Scientist: The lone tryptophan of our target, a flowering-plant peptidyl-prolyl cis-trans isomerase, sits in a loop at the site in question.

The target sequence is: MPSSSSRSGAGGDKVKASHILIKHQESRRKFSWKDPEGRVISNTTKEAAVSQLKSIREDIVSGKAKFQDIAATHSHCSSAKRGGDLGSFGKGQMQKPFEEATFALKVGEISDIVETESGVHIILRTA

The starting nanobody is: EVQLVESGGGVVQPGGSLRLSCAASGFTFSDYIMSWVRQAPGKGPEWVSSIINSGSAALYADSVKGRFTISRDNSKNTLYLQMNSLRPEDTALYYCARDDDVRPPVRLDVSSQGTLVTVSS

Computed backbone of the complex, before any changes:
């Protein structure tokens, strides 16, 4: 039975997302704009990074903090300078766990903790 | 549109030096960590070095540490790789890339040609 893809299944679907990344001692690159020598990152366990990010997520979801403000101050990703904004991306462009989590979100929804080789993330889908 | 154009490659004898350049346009260069990646013939891509936004700190693969120096000039939107004490195993096509910690670090756009470095006697 042919699956009718009236949109031609080109895999052209795109999302927009922002994220907050906390790196830890198992991250593939143990430096960032806020930890240029990687001293804090190299001494942060994955469990501590997850715990920190869960607390951040709770503050955002409860309305005590704004995602973009926390991203600008706490995210280890260079997108922190843009409030965590990664812009638009399609499939095949991001690390697989990140891609899968983002495409599963509704617009406006914030993910649970997502682990990649880069560290631990929460993701806000914005389009 | 984002463009990254590599240059400075060539043929050099073992022990020689080359300086690679990467000219960037179409994005705010100083917002990004930048990386060099290389791909030797018949092998997968290999991360070489990364430099933070300001240029004040860098990381290197063990295979190049002490021989290669990454740098950037944010006023000229240009990334550099100084390669000293070159060895035959450094032979590869070299690419620069934006490193946003979310993309696979060795995923390269097909529009980039890279610059070829050949180290042979």
């Amino acid at each position: 039975m042919p699956s009718s893809s009236s949109r031609s299944g080109a895999g052209g679907d795109k999302v927009k997302a922002s994220h907050i990344l906390i790196k830890h001692q198992e991250s593939r690159r143990k430096f960032s704009w806020k930890d240029p020598e990687g001293r804090v990152i190299s001494n942060t366990t994955k469990e501590a990074a997850v715990s920190q990010l869960k607390s951040i997520r709770e503050d955002i979801v409860s309305g005590k903090a704004k995602f973009q403000d926390i991203a600008a101050t706490h995210s280890h990703c260079s997108s922190a300078k843009r409030g965590g904004d990664l812009g638009s991306f399609g499939k095949g462009q991001m690390q697989k766990p990140f891609e899968e989590a983002t495409f599963a979100l509704k617009v406006g929804e914030i993910s649970d903790i997502v682990e990649t080789e880069s560290g631990v993330h929460i993701i806000l889908r914005t389009a | 549109e984002v463009q990254l154009v590599e240059s400075g490659g060539g043929v050099v004898q073992p022990g020689g030096s080359l300086r690679l350049s990467c000219a960037a346009s179409g994005f705010t260069f100083s917002d990004y960590i930048m990386s060099w990646v290389r791909q030797a013939p018949g092998k997968g891509p290999e991360w070489v070095s990364s430099i933070i936004n300001s240029g004040s700190a860098a990381l290197y693969a063990d295979s190049v540490k002490g021989r290669f120096t990454i740098s950037r000039d944010n006023s000229k939107n240009t990334l550099y790789l100084q390669m000293n004490s070159l060895r035959p195993e450094d032979t590869a096509l070299y690419y620069c890339a934006r490193d946003d910690d979310v993309r696979p670090p060795v995923r390269l756009d097909v529009s980039s040609q890279g610059t070829l470095v050949t180290v042979s006697s």

Colleague: Numbering runs sequentially along each chain, without an antibody scheme. All the structures and binding effects here are computed predictions, not laboratory measurements.

Scientist: With that nanobody as the template, what do D31G, S35N and D101N do together?

Colleague: Binder Asp31 and Ser35 only graze the target, while Asp101 forms a salt bridge with target Lys23. This variant is predicted to bind much more weakly. It has no reliable pose, so the lost charge at 101 is only one suspect.

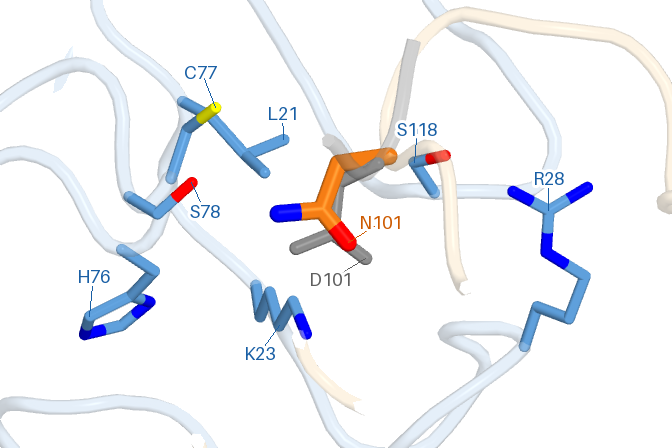
D101N is shown with the old side chain gray, the new one orange, and target residues, including Leu21 and Lys23, blue. Dashes in these pictures mark polar contacts in a single prediction; some don't hold up in repeat predictions, and the text doesn't count them.

Scientist: What about I33Q?

Colleague: Binder Ile33 rests against target Phe31. The change is expected to help greatly, and this variant becomes the template. Glutamine touches the same ring, so the contacts don't explain the gain.

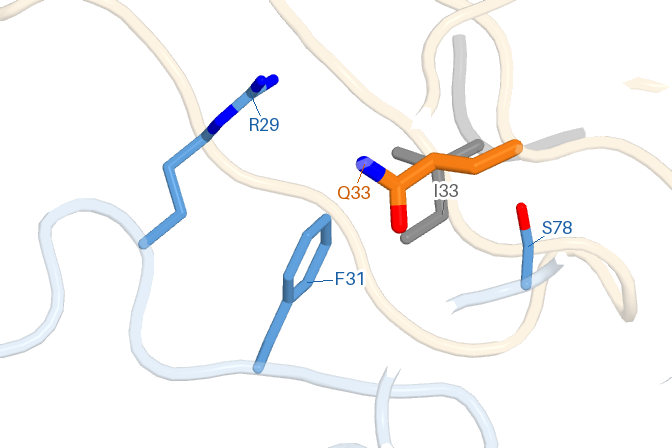
I33Q appears beside target Arg29, Phe31 and Ser78.

Scientist: And I52M?

Colleague: Binder Ile52 lies against target loop residues Phe31, Ser32 and Pro36. The modelled interaction gets far weaker. Methionine trades Ser32 for target Trp33, and its longer, flexible chain may fit this loop less snugly.

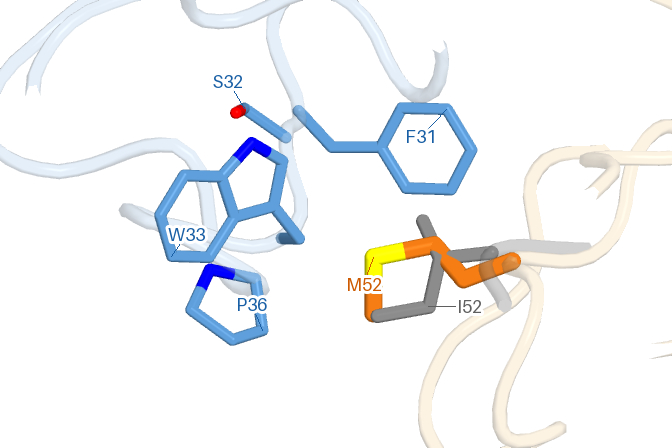
I52M is shown with target Phe31, Ser32, Trp33 and Pro36.

Scientist: How does the smaller I52S compare with the template?

Colleague: It replaces the same loop-facing isoleucine and is expected to reduce affinity sharply. Serine reaches only target Phe31. Both results suggest a preference for isoleucine's branched, nonpolar shape, and Ile52 stays.

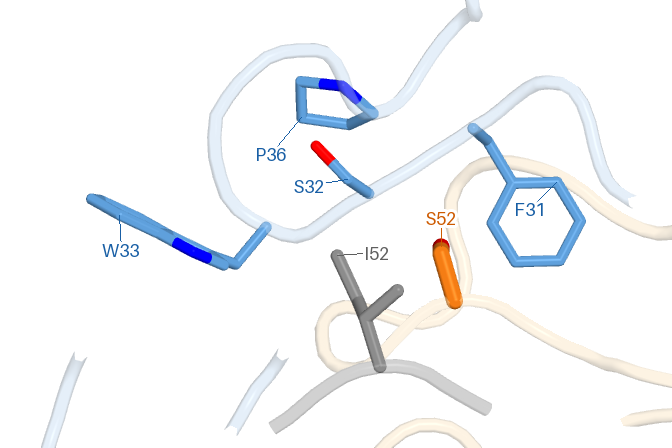
I52S is shown with target Phe31, Ser32, Trp33 and Pro36.

Scientist: What happens with R107Y?

Colleague: Binder Arg107 has no stable partner on the target. The change is predicted to boost binding and joins the template. Tyrosine just brushes target Gln93, but binder Arg103 gains hydrogen bonds to target Gln93 and Gln95, so the benefit may come from a better-seated binder loop.

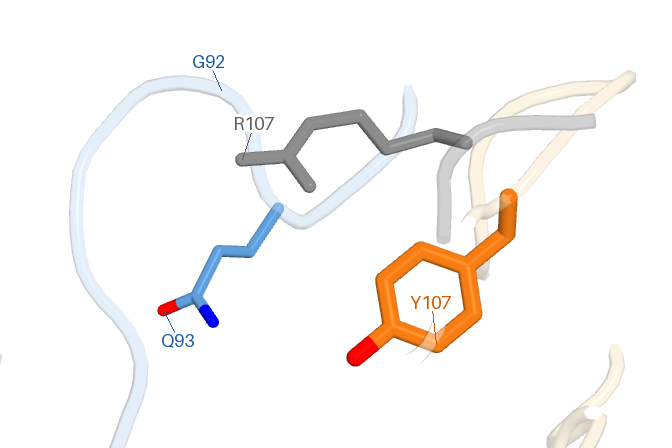
R107Y appears near target Gly92 and Gln93.

Scientist: And D101Q, on its own?

Colleague: Binder Asp101 nestles against target Leu21 and Cys77 while pairing with Lys23. Glutamine is expected to hurt considerably. It keeps backbone hydrogen bonds to target Gln95 and Ser118, but the salt bridge becomes an ordinary hydrogen bond. Lost charge, extra length or both could be responsible.

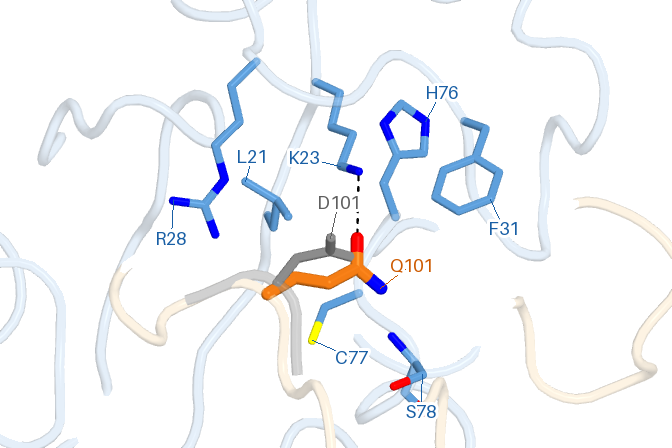
D101Q is drawn among target residues including Leu21, Lys23 and Cys77.

Scientist: Suppose N53W, D100N and V102A come together?

Colleague: Binder Asn53 skims target Trp33 and Lys81, Asp100 bonds with target Ser78 and Arg82, and Val102 occupies a target pocket of His19, Leu86, Met94, Phe98 and His121. The variant is predicted to bind more tightly, so all three enter the template. Trp53 lies against target Trp33, Ser78 and Lys81, while Asn100 keeps only Leu86 and Ala102 loses both histidines. The broad indole ring may outweigh those losses, though no change can be credited separately.

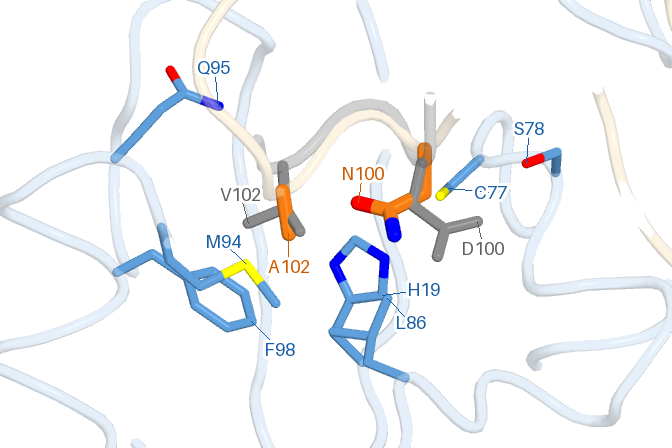
V102A and D100N appear with target residues including His19, Leu86, Met94 and Phe98.

Scientist: What about A57Y, A58Y and D99Y?

Colleague: Binder Ala57 touches target Pro36, Ala58 grazes target Phe31, and Asp99 forms a salt bridge with target Arg29. Together the changes are predicted to diminish binding greatly. The nanobody shifts, and none of the tyrosines finds a lasting contact. Added bulk and the lost charge pair are both plausible causes.

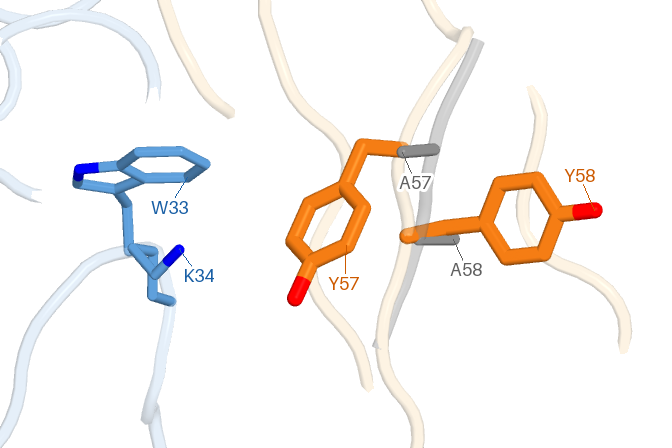
A57Y and A58Y appear near target Trp33 and Lys34, with the old binder laid onto the new pose.

Scientist: How do Y32Q, D101H and R103Y fare?

Colleague: Binder Tyr32 leans on target Arg82, Asp101 now pairs with both target Lys23 and Arg29, and Arg103 contacts target Gln93, Met94 and Gln95. The modelled interaction becomes much weaker, and no dependable pose emerges. Removing an acid from two positive partners may contribute.

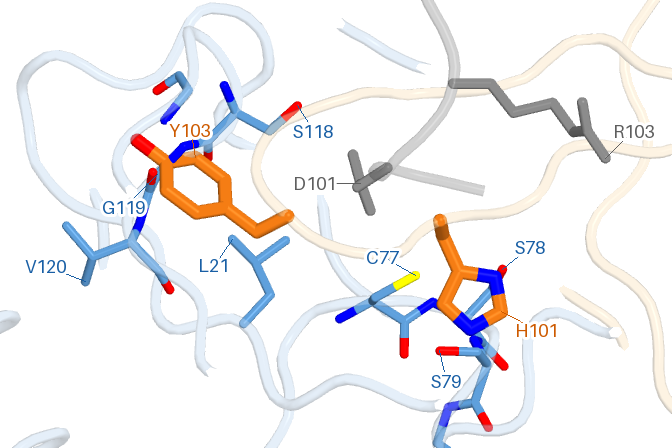
D101H and R103Y are laid onto the earlier design's pose, near target residues including Leu21, Cys77 and Ser118.

Scientist: And A57R, D101E and R103G?

Colleague: Binder Ala57 meets target Pro36, Asp101 holds its two salt bridges, and Arg103 lies along target Met94. This set is expected to reduce affinity substantially. Glu101 keeps both bridges and Arg57 adds a hydrogen bond to target Trp33's backbone, while Gly103 loses Gln93 and Met94. A longer acid or a floppier loop might be costly, but the effects can't be separated.

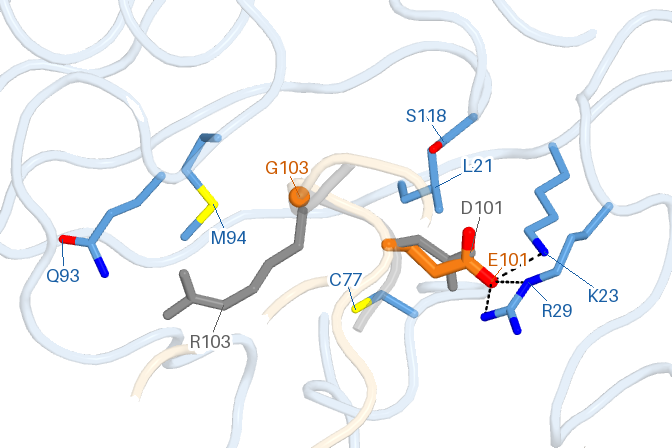
D101E and R103G are shown with target residues including Lys23, Arg29, Gln93 and Met94.

Scientist: What comes of Q33E, W53N and P104R?

Colleague: Binder Gln33 now sits against target Ser78, Trp53 covers target Trp33, Ser78 and Lys81, and Pro104 touches target Met94. The variant is predicted to bind far more weakly. Glu33 gains a salt bridge to target Arg29 and Arg104 a backbone hydrogen bond to target Gln93, but Asn53 makes little contact. The new bonds perhaps cannot replace tryptophan's surface or proline's rigidity.

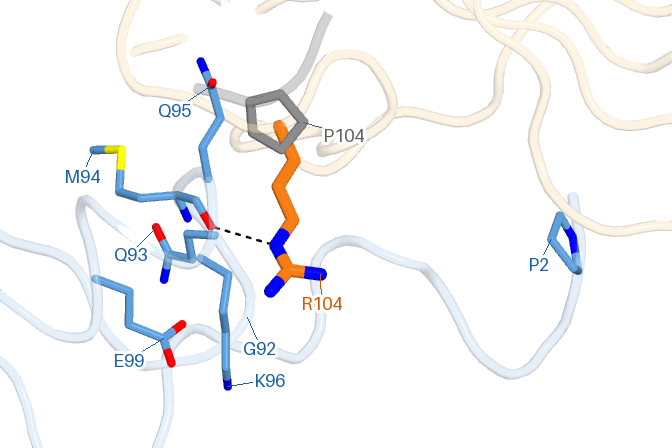
P104R appears beside target residues including Gln93, Met94 and Gln95.

Scientist: What does S50T do?

Colleague: Binder Ser50 hydrogen-bonds to target Arg29. Predicted binding is essentially unchanged, and the template keeps serine. Threonine makes the same bond, presumably because it also carries a hydroxyl.

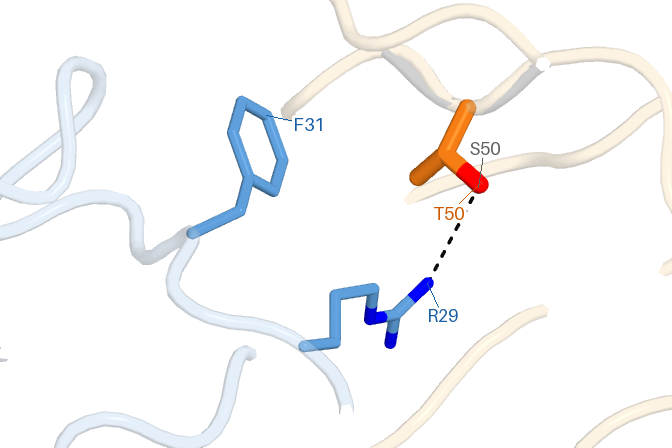
S50T is shown with target Arg29 and Phe31.

Scientist: And Y32W, Q33W and W53M?

Colleague: Binder Tyr32 contacts target Arg82, while Gln33 and Trp53 share target Ser78. The combination is expected to hurt badly. Trp32 retains Arg82, the binder's new Trp33 spreads across target Phe31, Ser32, Trp33 and Ser78, and Met53 loses Ser78. Binder Ile52 also loses target Trp33, so the added bulk may unsettle neighbouring packing.

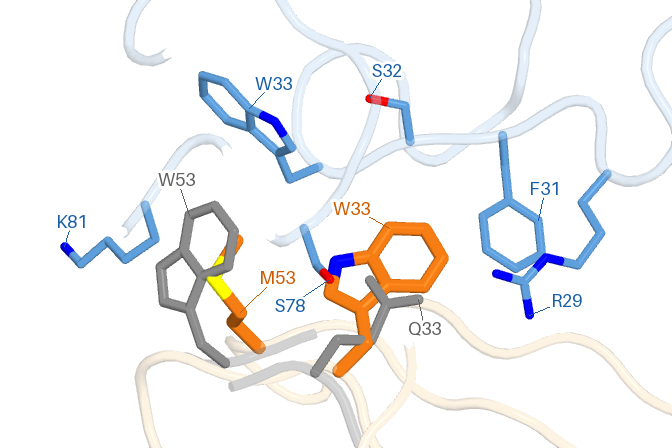
Q33W and W53M appear with target residues including Phe31, Trp33, Ser78 and Lys81.

Scientist: How about R103M alone?

Colleague: Binder Arg103 hydrogen-bonds to target Gln93's backbone and rests on Met94. The modelled interaction stays about as strong, and arginine remains. Methionine keeps only the backbone hydrogen bond to target Gln95, suggesting that arginine's side-chain contacts add little.

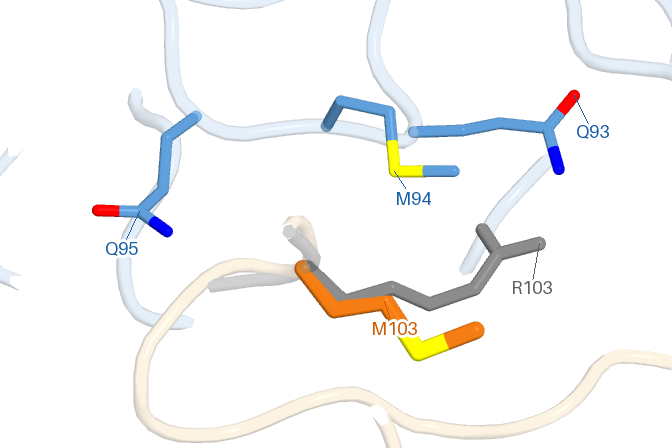
R103M is drawn beside target Gln93, Met94 and Gln95.

Scientist: What of A57V, R103Q and V110E?

Colleague: Binder Ala57 touches target Pro36, Arg103 has the contacts just described, and Val110 has no consistent partner. Expected affinity hardly moves, so the template stands. Val57 adds target Phe31, Gln103's backbone bonds to target Arg28 and Gln95, and Glu110 grazes target Gln93. These changes seem tolerated, though their effects could cancel.

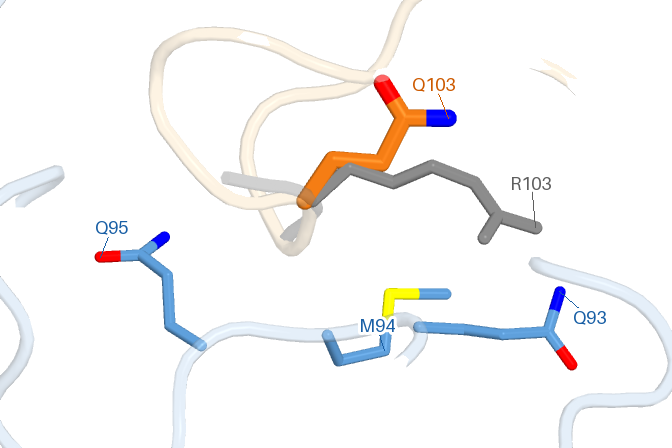
R103Q is drawn beside target Gln93, Met94 and Gln95.

Scientist: And Q33I?

Colleague: Binder Gln33 lies against target Ser78. Restoring isoleucine is predicted to diminish binding markedly. It still touches Ser78, but binder Asp31 loses its packing against target Arg82, and Ile52 against target Trp33. Glutamine's polar, unbranched chain may help its neighbours settle.

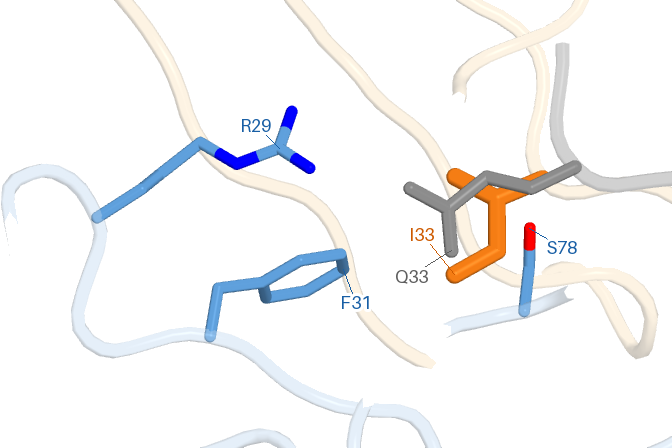
Q33I appears beside target Arg29, Phe31 and Ser78.

Scientist: Which variant ranks highest overall?

Colleague: The one carrying I33Q, N53W, D100N, V102A and R107Y, which is predicted to bind far more tightly than the starting nanobody.

Its sequence is: EVQLVESGGGVVQPGGSLRLSCAASGFTFSDYQMSWVRQAPGKGPEWVSSIIWSGSAALYADSVKGRFTISRDNSKNTLYLQMNSLRPEDTALYYCARDNDARPPVYLDVSSQGTLVTVSS

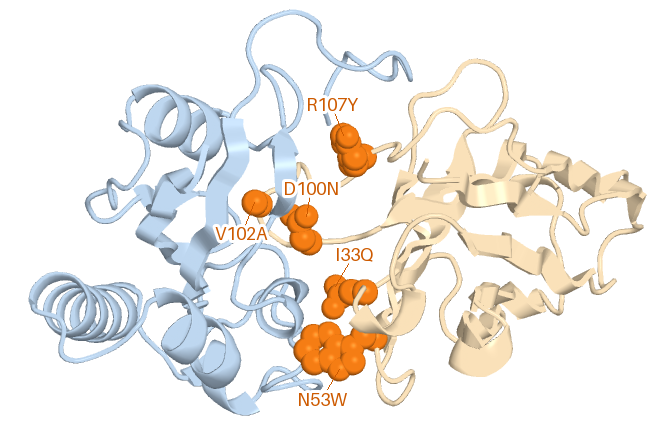
The whole final complex shows the target in pale blue, the binder in pale orange, and side chains that differ from the start as orange spheres.

Scientist: So what does this target want from a binder?

Colleague: The predictions favor acids facing target Lys23 and Arg29, especially aspartate at binder position 101, with Asp99 probably supporting it. Next to them, a small nonpolar residue at 102 meets target Leu86, Met94 and Phe98, while the binder's backbone bonds to target Gln95.

Around target Phe31, Trp33 and Ser78, they favor glutamine at binder position 33 and isoleucine at 52. Tryptophan at 53 also looks useful, although that evidence comes only from combined changes. Tyrosine is preferred to arginine at 107, position 50 accepts serine or threonine, and 103 tolerates methionine and apparently glutamine.

They argue against neutralizing Asp101, putting isoleucine at 33, or swapping Ile52 for a longer or a small polar side chain. Less certainly, they also disfavor bulky aromatics at 33, 57, 58 and 99.